Client: This site on the addiction module toxin RelE from Sphingomonas mixes greasy side chains and tyrosine hydroxyls with charges and loop backbone. How does a nanobody cover the nonpolar parts while satisfying the polar ones?

Target sequence: MRAIRWSREARADLTEIDDCYRPLNADYARRIGRKAIAASGFLALHPGAGELLPDRLIRKWRVAGTPYLILYRVEGSNLRVVRLIHAARDWTNFV

Starting nanobody: QVQLQESGGGLVQAGGSLRLSCVASGRTSSSLIMVWFRQAPGKERKFVAAIFKGRTAYAESVKGRFTISRDNAKNTVHLQMNSLKPEDTAVYYCHSEDVNSPDFYWGKGTQVTVSS

Here is the predicted structure of the unmutated complex.
């Protein structure tokens, strides 16, 4: 079974999203977080589902029902979530 | 479907003020979170402010200077921008997210240029 590892940056992304939305609508904030975590579980079972990016060995996957993308890579027996970013942002500028 | 149209951008001197508007049309509802993003040249699009049913959130860089407000009768969201700095120069985008569905929408953006 492939282990799911969220980088420090990806965990910070999730926290920032929650902090932004929770004052507006706590249920929506919770739903985004839950859907992002569930998407990482799906990708651990289907690591090739995301679109492979040319320069980074990173894949991107839209978190269904949200405006967010998971950027991730497969590292041996691990799935590493690299970032969780808004789909309208230019993800190529993230390190 | 929702269509978003921004207006109110322009050229302004540092320390000045601008008021942006975003008119929503189509199948609008009270379940939309309305958001302002901005994108400086060569930079990523960044969160500025959001409003949902009278609740607001702001990026730290604009707190105390910018105020988001909503006129539900006119389906319009405003961004009052005071004490403008050159670093506020960007294209400002209106964005909406529906808390009850996967739908989200973007406007075409309006340019704000702050000269020193």

Consultant: Initially, binder Ile33, Phe47 and Phe52 cover the target's helical patch of Cys20, Tyr21, Leu24 and Tyr28, while binder Glu97 hydrogen-bonds to both tyrosines and His86. Numbering is sequential along each chain, not by an antibody scheme. All structures and binding changes here are computed, not measured. Each mutant is built on and compared with the best design so far, the incumbent.

Client: Verdict on I51L?

Consultant: Neutral, by prediction. This CDR2 residue only grazes target Leu24, whether isoleucine or leucine. The starting design stays.

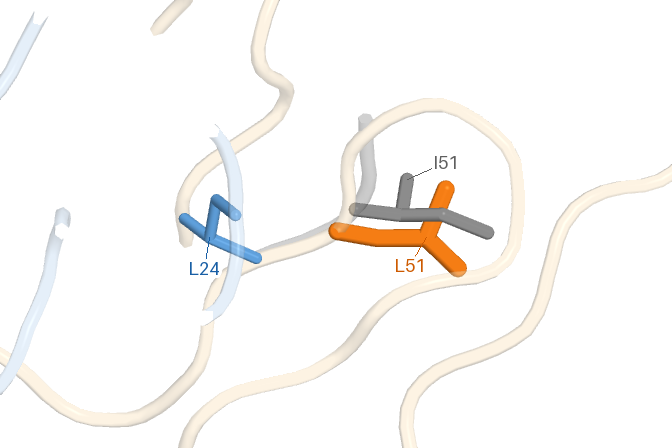
I51L near target Leu24, with the old side chain gray, the new one orange and target residues blue. In every panel, a dashed line is a polar contact in that particular model; the text goes by what most predictions agree on, which may be fewer bonds.

Client: Is the I51K mutant a stronger binder?

Consultant: No, it is predicted to bind about as well. Lysine also just brushes target Leu24. Since even a charge is tolerated, this side chain probably contributes little to the interface.

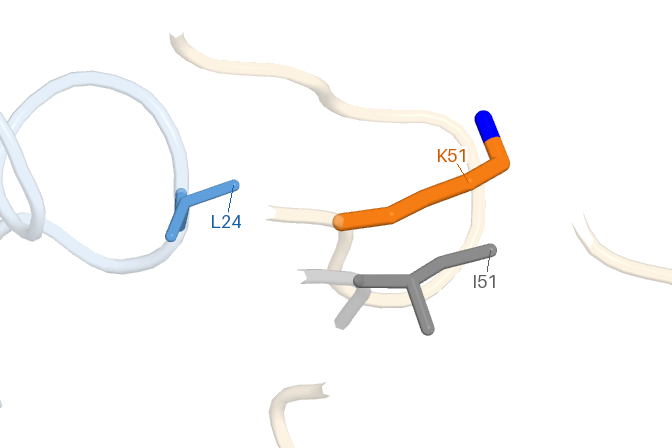
I51K near target Leu24.

Client: How does V99I compare with the incumbent?

Consultant: Its predicted affinity matches closely, so valine stays. Either CDR3 residue rests on target Tyr28 and hydrogen-bonds to Arg31 through its own backbone. Elsewhere, binder Ala50 settles against target Leu24, while binder Glu44 nears the like-charged target Asp13.

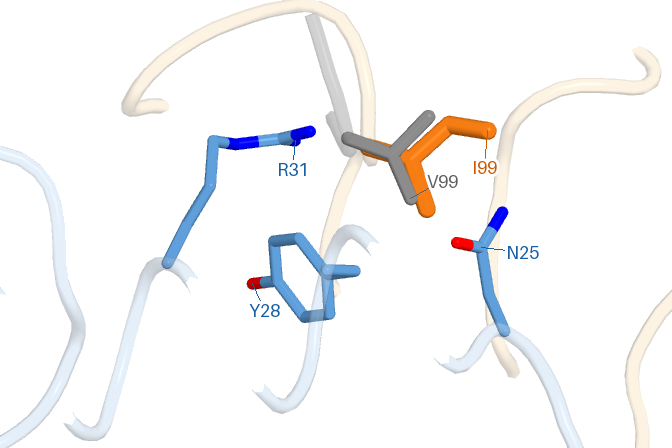
V99I with target Asn25, Tyr28 and Arg31.

Client: Imagine I33V/F52R. How would affinity compare?

Consultant: Lower, as modelled, with no reliable placement on the target. Binder Ile33 in CDR1 normally covers target Tyr21 and Tyr28, and Phe52 in CDR2 covers Leu24 and Asn25. Shrinking one and charging the other may spoil that largely nonpolar fit, but their effects cannot be separated.

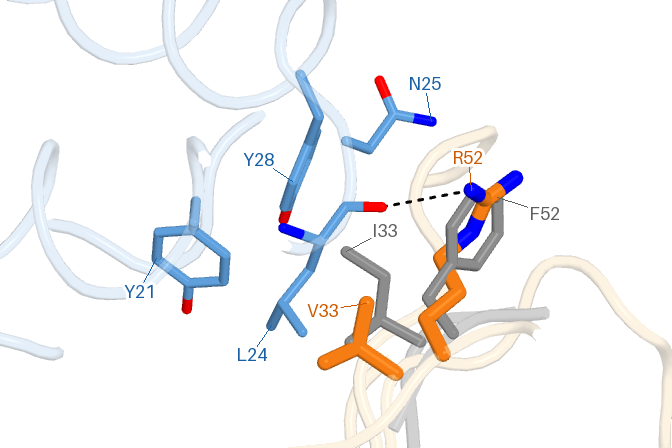
I33V/F52R with target Tyr21, Leu24, Asn25 and Tyr28.

Client: Verdict on A50G/D98N?

Consultant: Strongly beneficial in the prediction, making this the incumbent. Before and after, binder position 50 in CDR2 hardly reaches target Leu24, and 98 in CDR3 hardly reaches Tyr28. Binder Glu97 gains packing against Tyr28, but the contacts do little to explain so large a gain. Removing a methyl or a charge could be responsible, and neither is isolated.

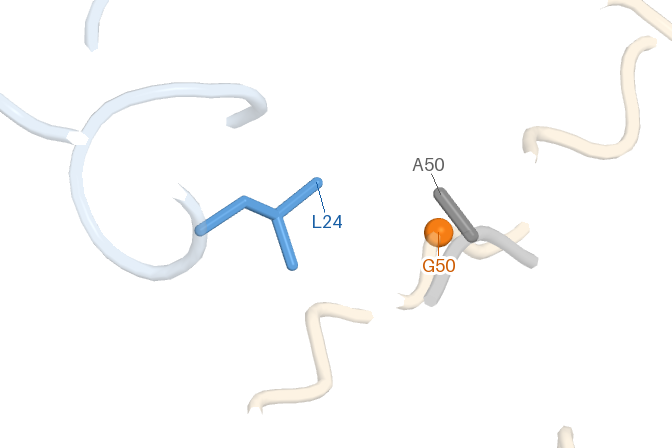
A50G near target Leu24.

Client: Is the T56Y mutant a stronger binder?

Consultant: No, predicted binding is similar, so threonine remains. Both CDR2 side chains merely skim target Pro23 and Leu24, and the ring finds no new packing.

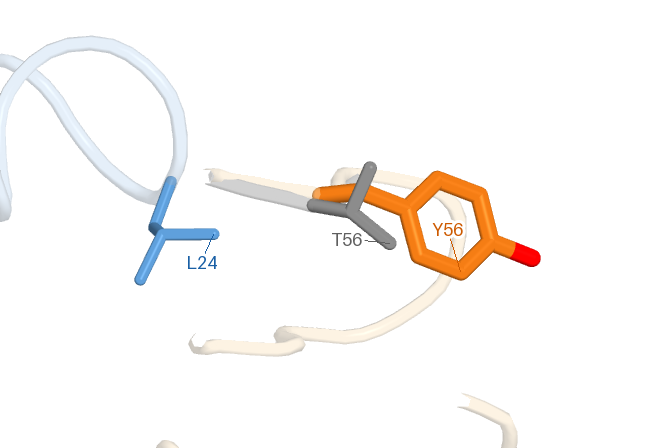
T56Y near target Leu24.

Client: Where does I33V/A57Y stand against the incumbent?

Consultant: It falls short in predicted affinity. In CDR2, Tyr57 extends alanine's contact with target Pro23 and Leu24 to Asp19 and Cys20, while the shorter Val33 keeps target Tyr21 but loses Tyr28. That loss may be costly, though the bulky tyrosine could also be responsible.

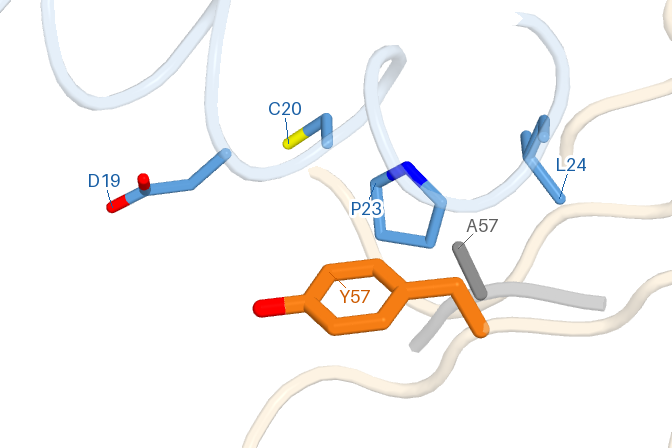
A57Y with target Asp19, Cys20, Pro23 and Leu24.

Client: Suppose the mutations are G50Y/A57M. What happens?

Consultant: Expected affinity is far lower, and no trustworthy bound arrangement emerges. Binder Gly50 and Ala57 both lie near target Leu24, so enlarging them together plausibly crowds the helix.

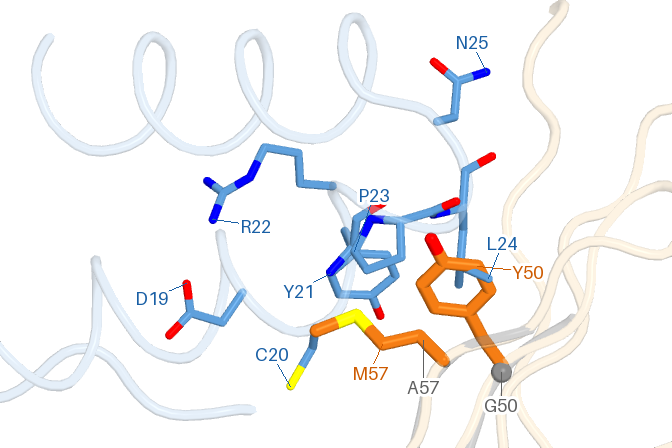
G50Y/A57M laid onto the earlier design's pose, beside target Cys20, Tyr21, Pro23 and Leu24.

Client: Verdict on G50L/E97D?

Consultant: Severely detrimental, by prediction, with no dependable pose. Leucine adds bulk beside target Leu24, and aspartate shortens the CDR3 side chain that hydrogen-bonds to target Tyr21 and Tyr28 and lies against Pro67. Either crowding or lost reach could explain it.

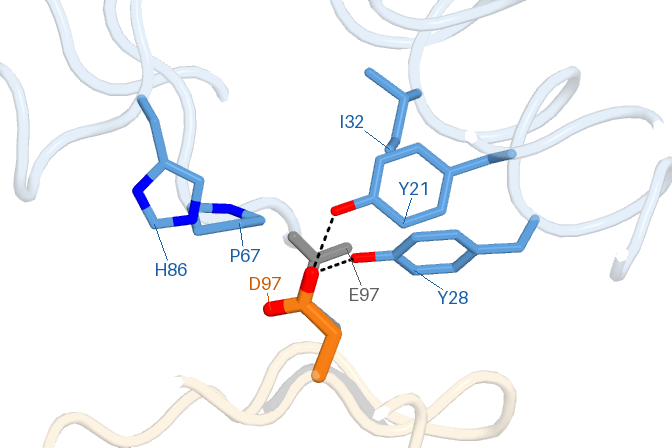
E97D with target Tyr21, Tyr28, Pro67 and His86.

Client: Is the G50T mutant a stronger binder?

Consultant: No, it is predicted to be much weaker, and its placement is uncertain. This mutation stands alone, so position 50 itself matters. Glycine's scant contact with target Leu24 apparently does not mean there is room for a branched side chain.

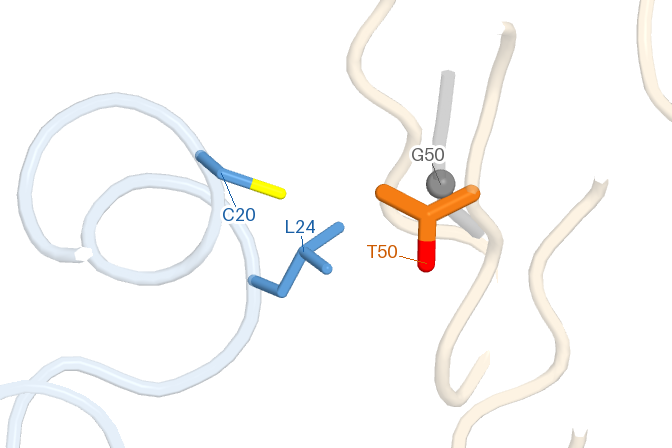
G50T with target Cys20 and Leu24.

Client: How does A57N measure up?

Consultant: It outperforms the incumbent in predicted affinity and replaces it. Binder Asn57 keeps alanine's packing on target Pro23 and Leu24 and adds hydrogen bonds to the backbone of Asp19 and Cys20. Backbone carbonyls near a helix end often lack partners, which probably explains why a compact amide suits this spot.

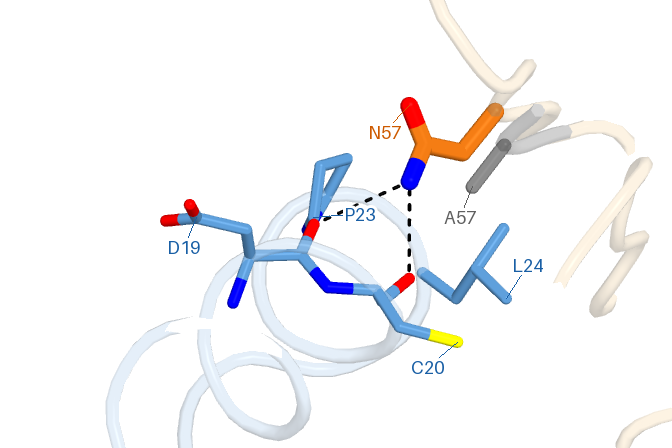
A57N with target Asp19, Cys20, Pro23 and Leu24.

Client: Imagine T56W/E97Y. How would that bind?

Consultant: With far lower predicted affinity. Binder Trp56 stays as peripheral as threonine. Tyr97 still touches target Tyr21 and Tyr28 but loses glutamate's hydrogen bonds to them and its contact with Pro67. Binder Ile33 and Val35 also come off Tyr21, and Val99 off Tyr28. Since position 56 tolerates tyrosine, E97Y is the likelier cause, though it is not isolated.

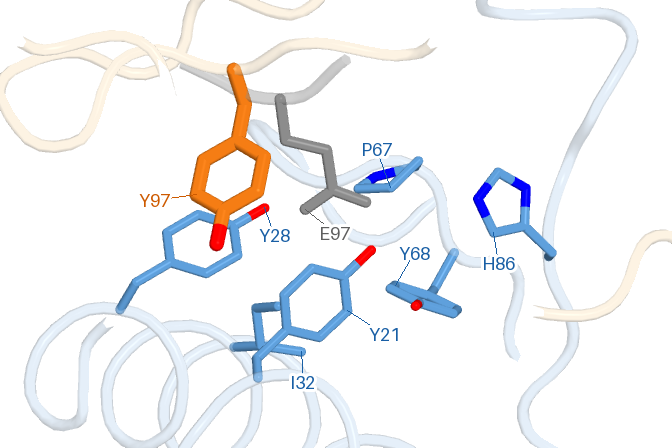
E97Y with target Tyr21, Tyr28, Pro67 and His86.

Client: Verdict on F52L/P102H?

Consultant: Detrimental, as computed. Binder Leu52 retains phenylalanine's contacts with target Leu24 and Asn25. In CDR3, His102 keeps proline's contact with target Gly65, hydrogen-bonds to its backbone and reaches Tyr28. Binder Arg55 gains a hydrogen bond to target Pro23's backbone, while binder Val35 loses Tyr21. The added contacts don't explain the decline; losing the phenyl surface or proline's rigidity might.

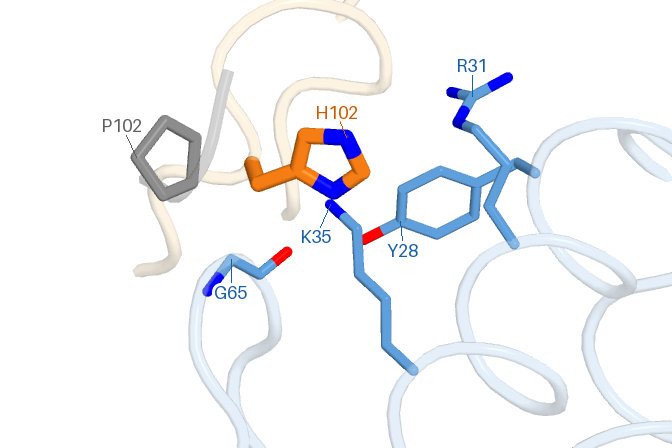
P102H with target Tyr28, Arg31, Lys35 and Gly65.

Client: Is the G50I mutant a stronger binder?

Consultant: No, it is modelled as far weaker. Unlike glycine, isoleucine presses on target Cys20, Tyr21 and Leu24, and binder His95 gains a hydrogen bond to target His86. But binder Val35 loses target Tyr21, Asn57 loses Pro23, and Lys46 loses its salt bridge to Glu16. The side chain seems to act as a wedge, displacing its neighbors' contacts.

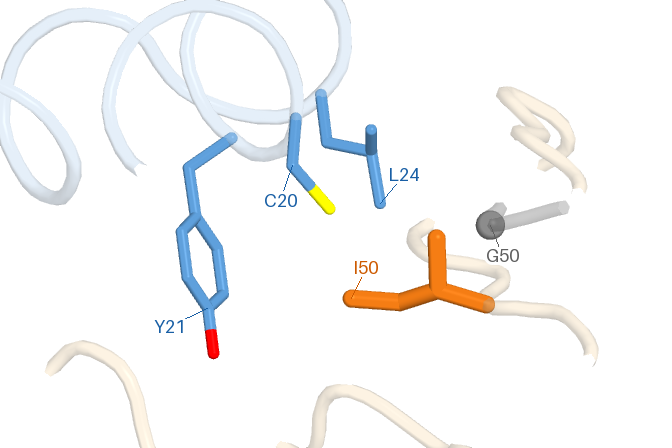
G50I with target Cys20, Tyr21 and Leu24.

Client: How does R55K compare with the incumbent?

Consultant: It matches closely in predicted affinity, so arginine stays. Both long, positive CDR2 side chains lie against target Leu24, suggesting that arginine's particular head group is dispensable.

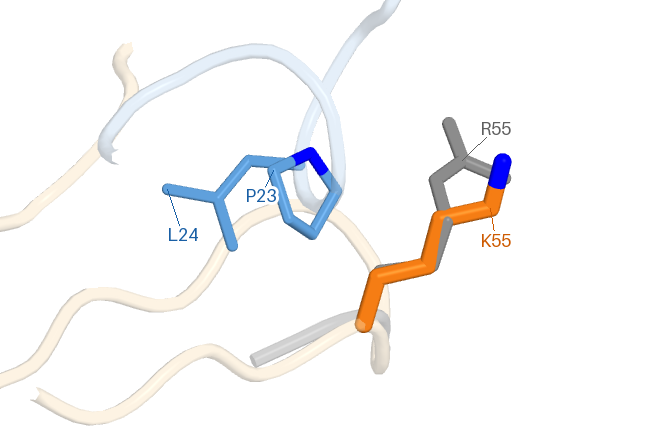
R55K with target Pro23 and Leu24.

Client: Suppose the only mutation is F104Q. What then?

Consultant: Predicted affinity is higher, and it becomes the incumbent. In CDR3, phenylalanine lies on target Thr66 and Pro67. Glutamine keeps the Pro67 contact, hydrogen-bonds to its backbone and reaches His86. Binder His95 gains a hydrogen bond to His86, Pro102 picks up Thr66, and Glu97 trades packing on Tyr28 for Tyr68. An amide seems to serve this partly polar surface better than a ring.

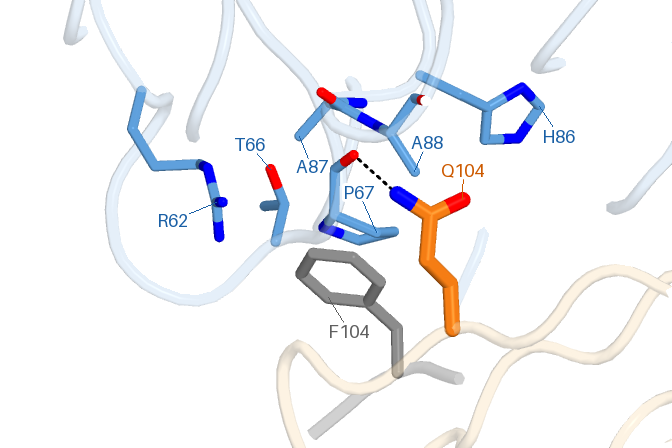
F104Q with target Thr66, Pro67 and His86.

Client: Which design is best overall?

Consultant: The one carrying A50G/A57N/D98N/F104Q. It is predicted to bind far better than the start, with a confidently modelled interface.

Final nanobody: QVQLQESGGGLVQAGGSLRLSCVASGRTSSSLIMVWFRQAPGKERKFVAGIFKGRTNYAESVKGRFTISRDNAKNTVHLQMNSLKPEDTAVYYCHSENVNSPDQYWGKGTQVTVSS

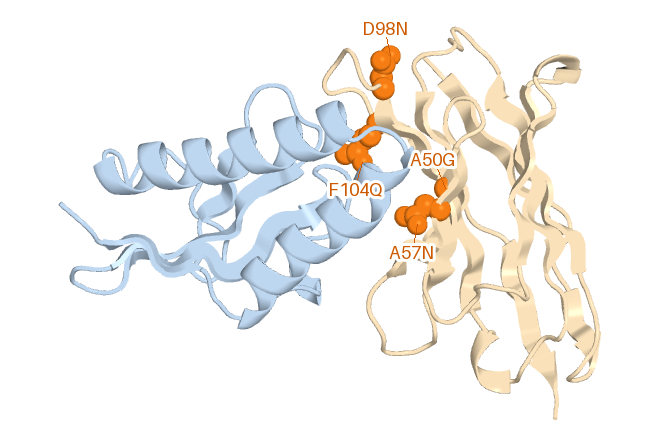
The final complex, with the target pale blue, the binder pale orange and side chains that differ from the start as orange spheres.

Client: What does this target want from a binder?

Consultant: The predictions favor close nonpolar cover of its helix, with well-placed hydrogen bonds alongside. Binder Ile33, Val35, Phe47, Phe52 and Val99 cover target Cys20, Tyr21, Leu24 and Tyr28. Binder Glu97 bonds to target Tyr21, Tyr28, Tyr68 and His86, and framework Glu44 and Lys46 form salt bridges to target Arg83 and Glu16.

The clearest preferences are amides at binder positions 57 and 104, which meet target backbone, and minimal bulk at 50, where glycine is best kept with its companion mutation, D98N. Positions 51, 55, 56 and 99 tolerate the substitutions tried without predicted gain. Avoid branched or large side chains at 50, even when they add contacts. Be wary of replacing Ile33, Phe52, Glu97 or Pro102, although the evidence there comes only from paired mutations.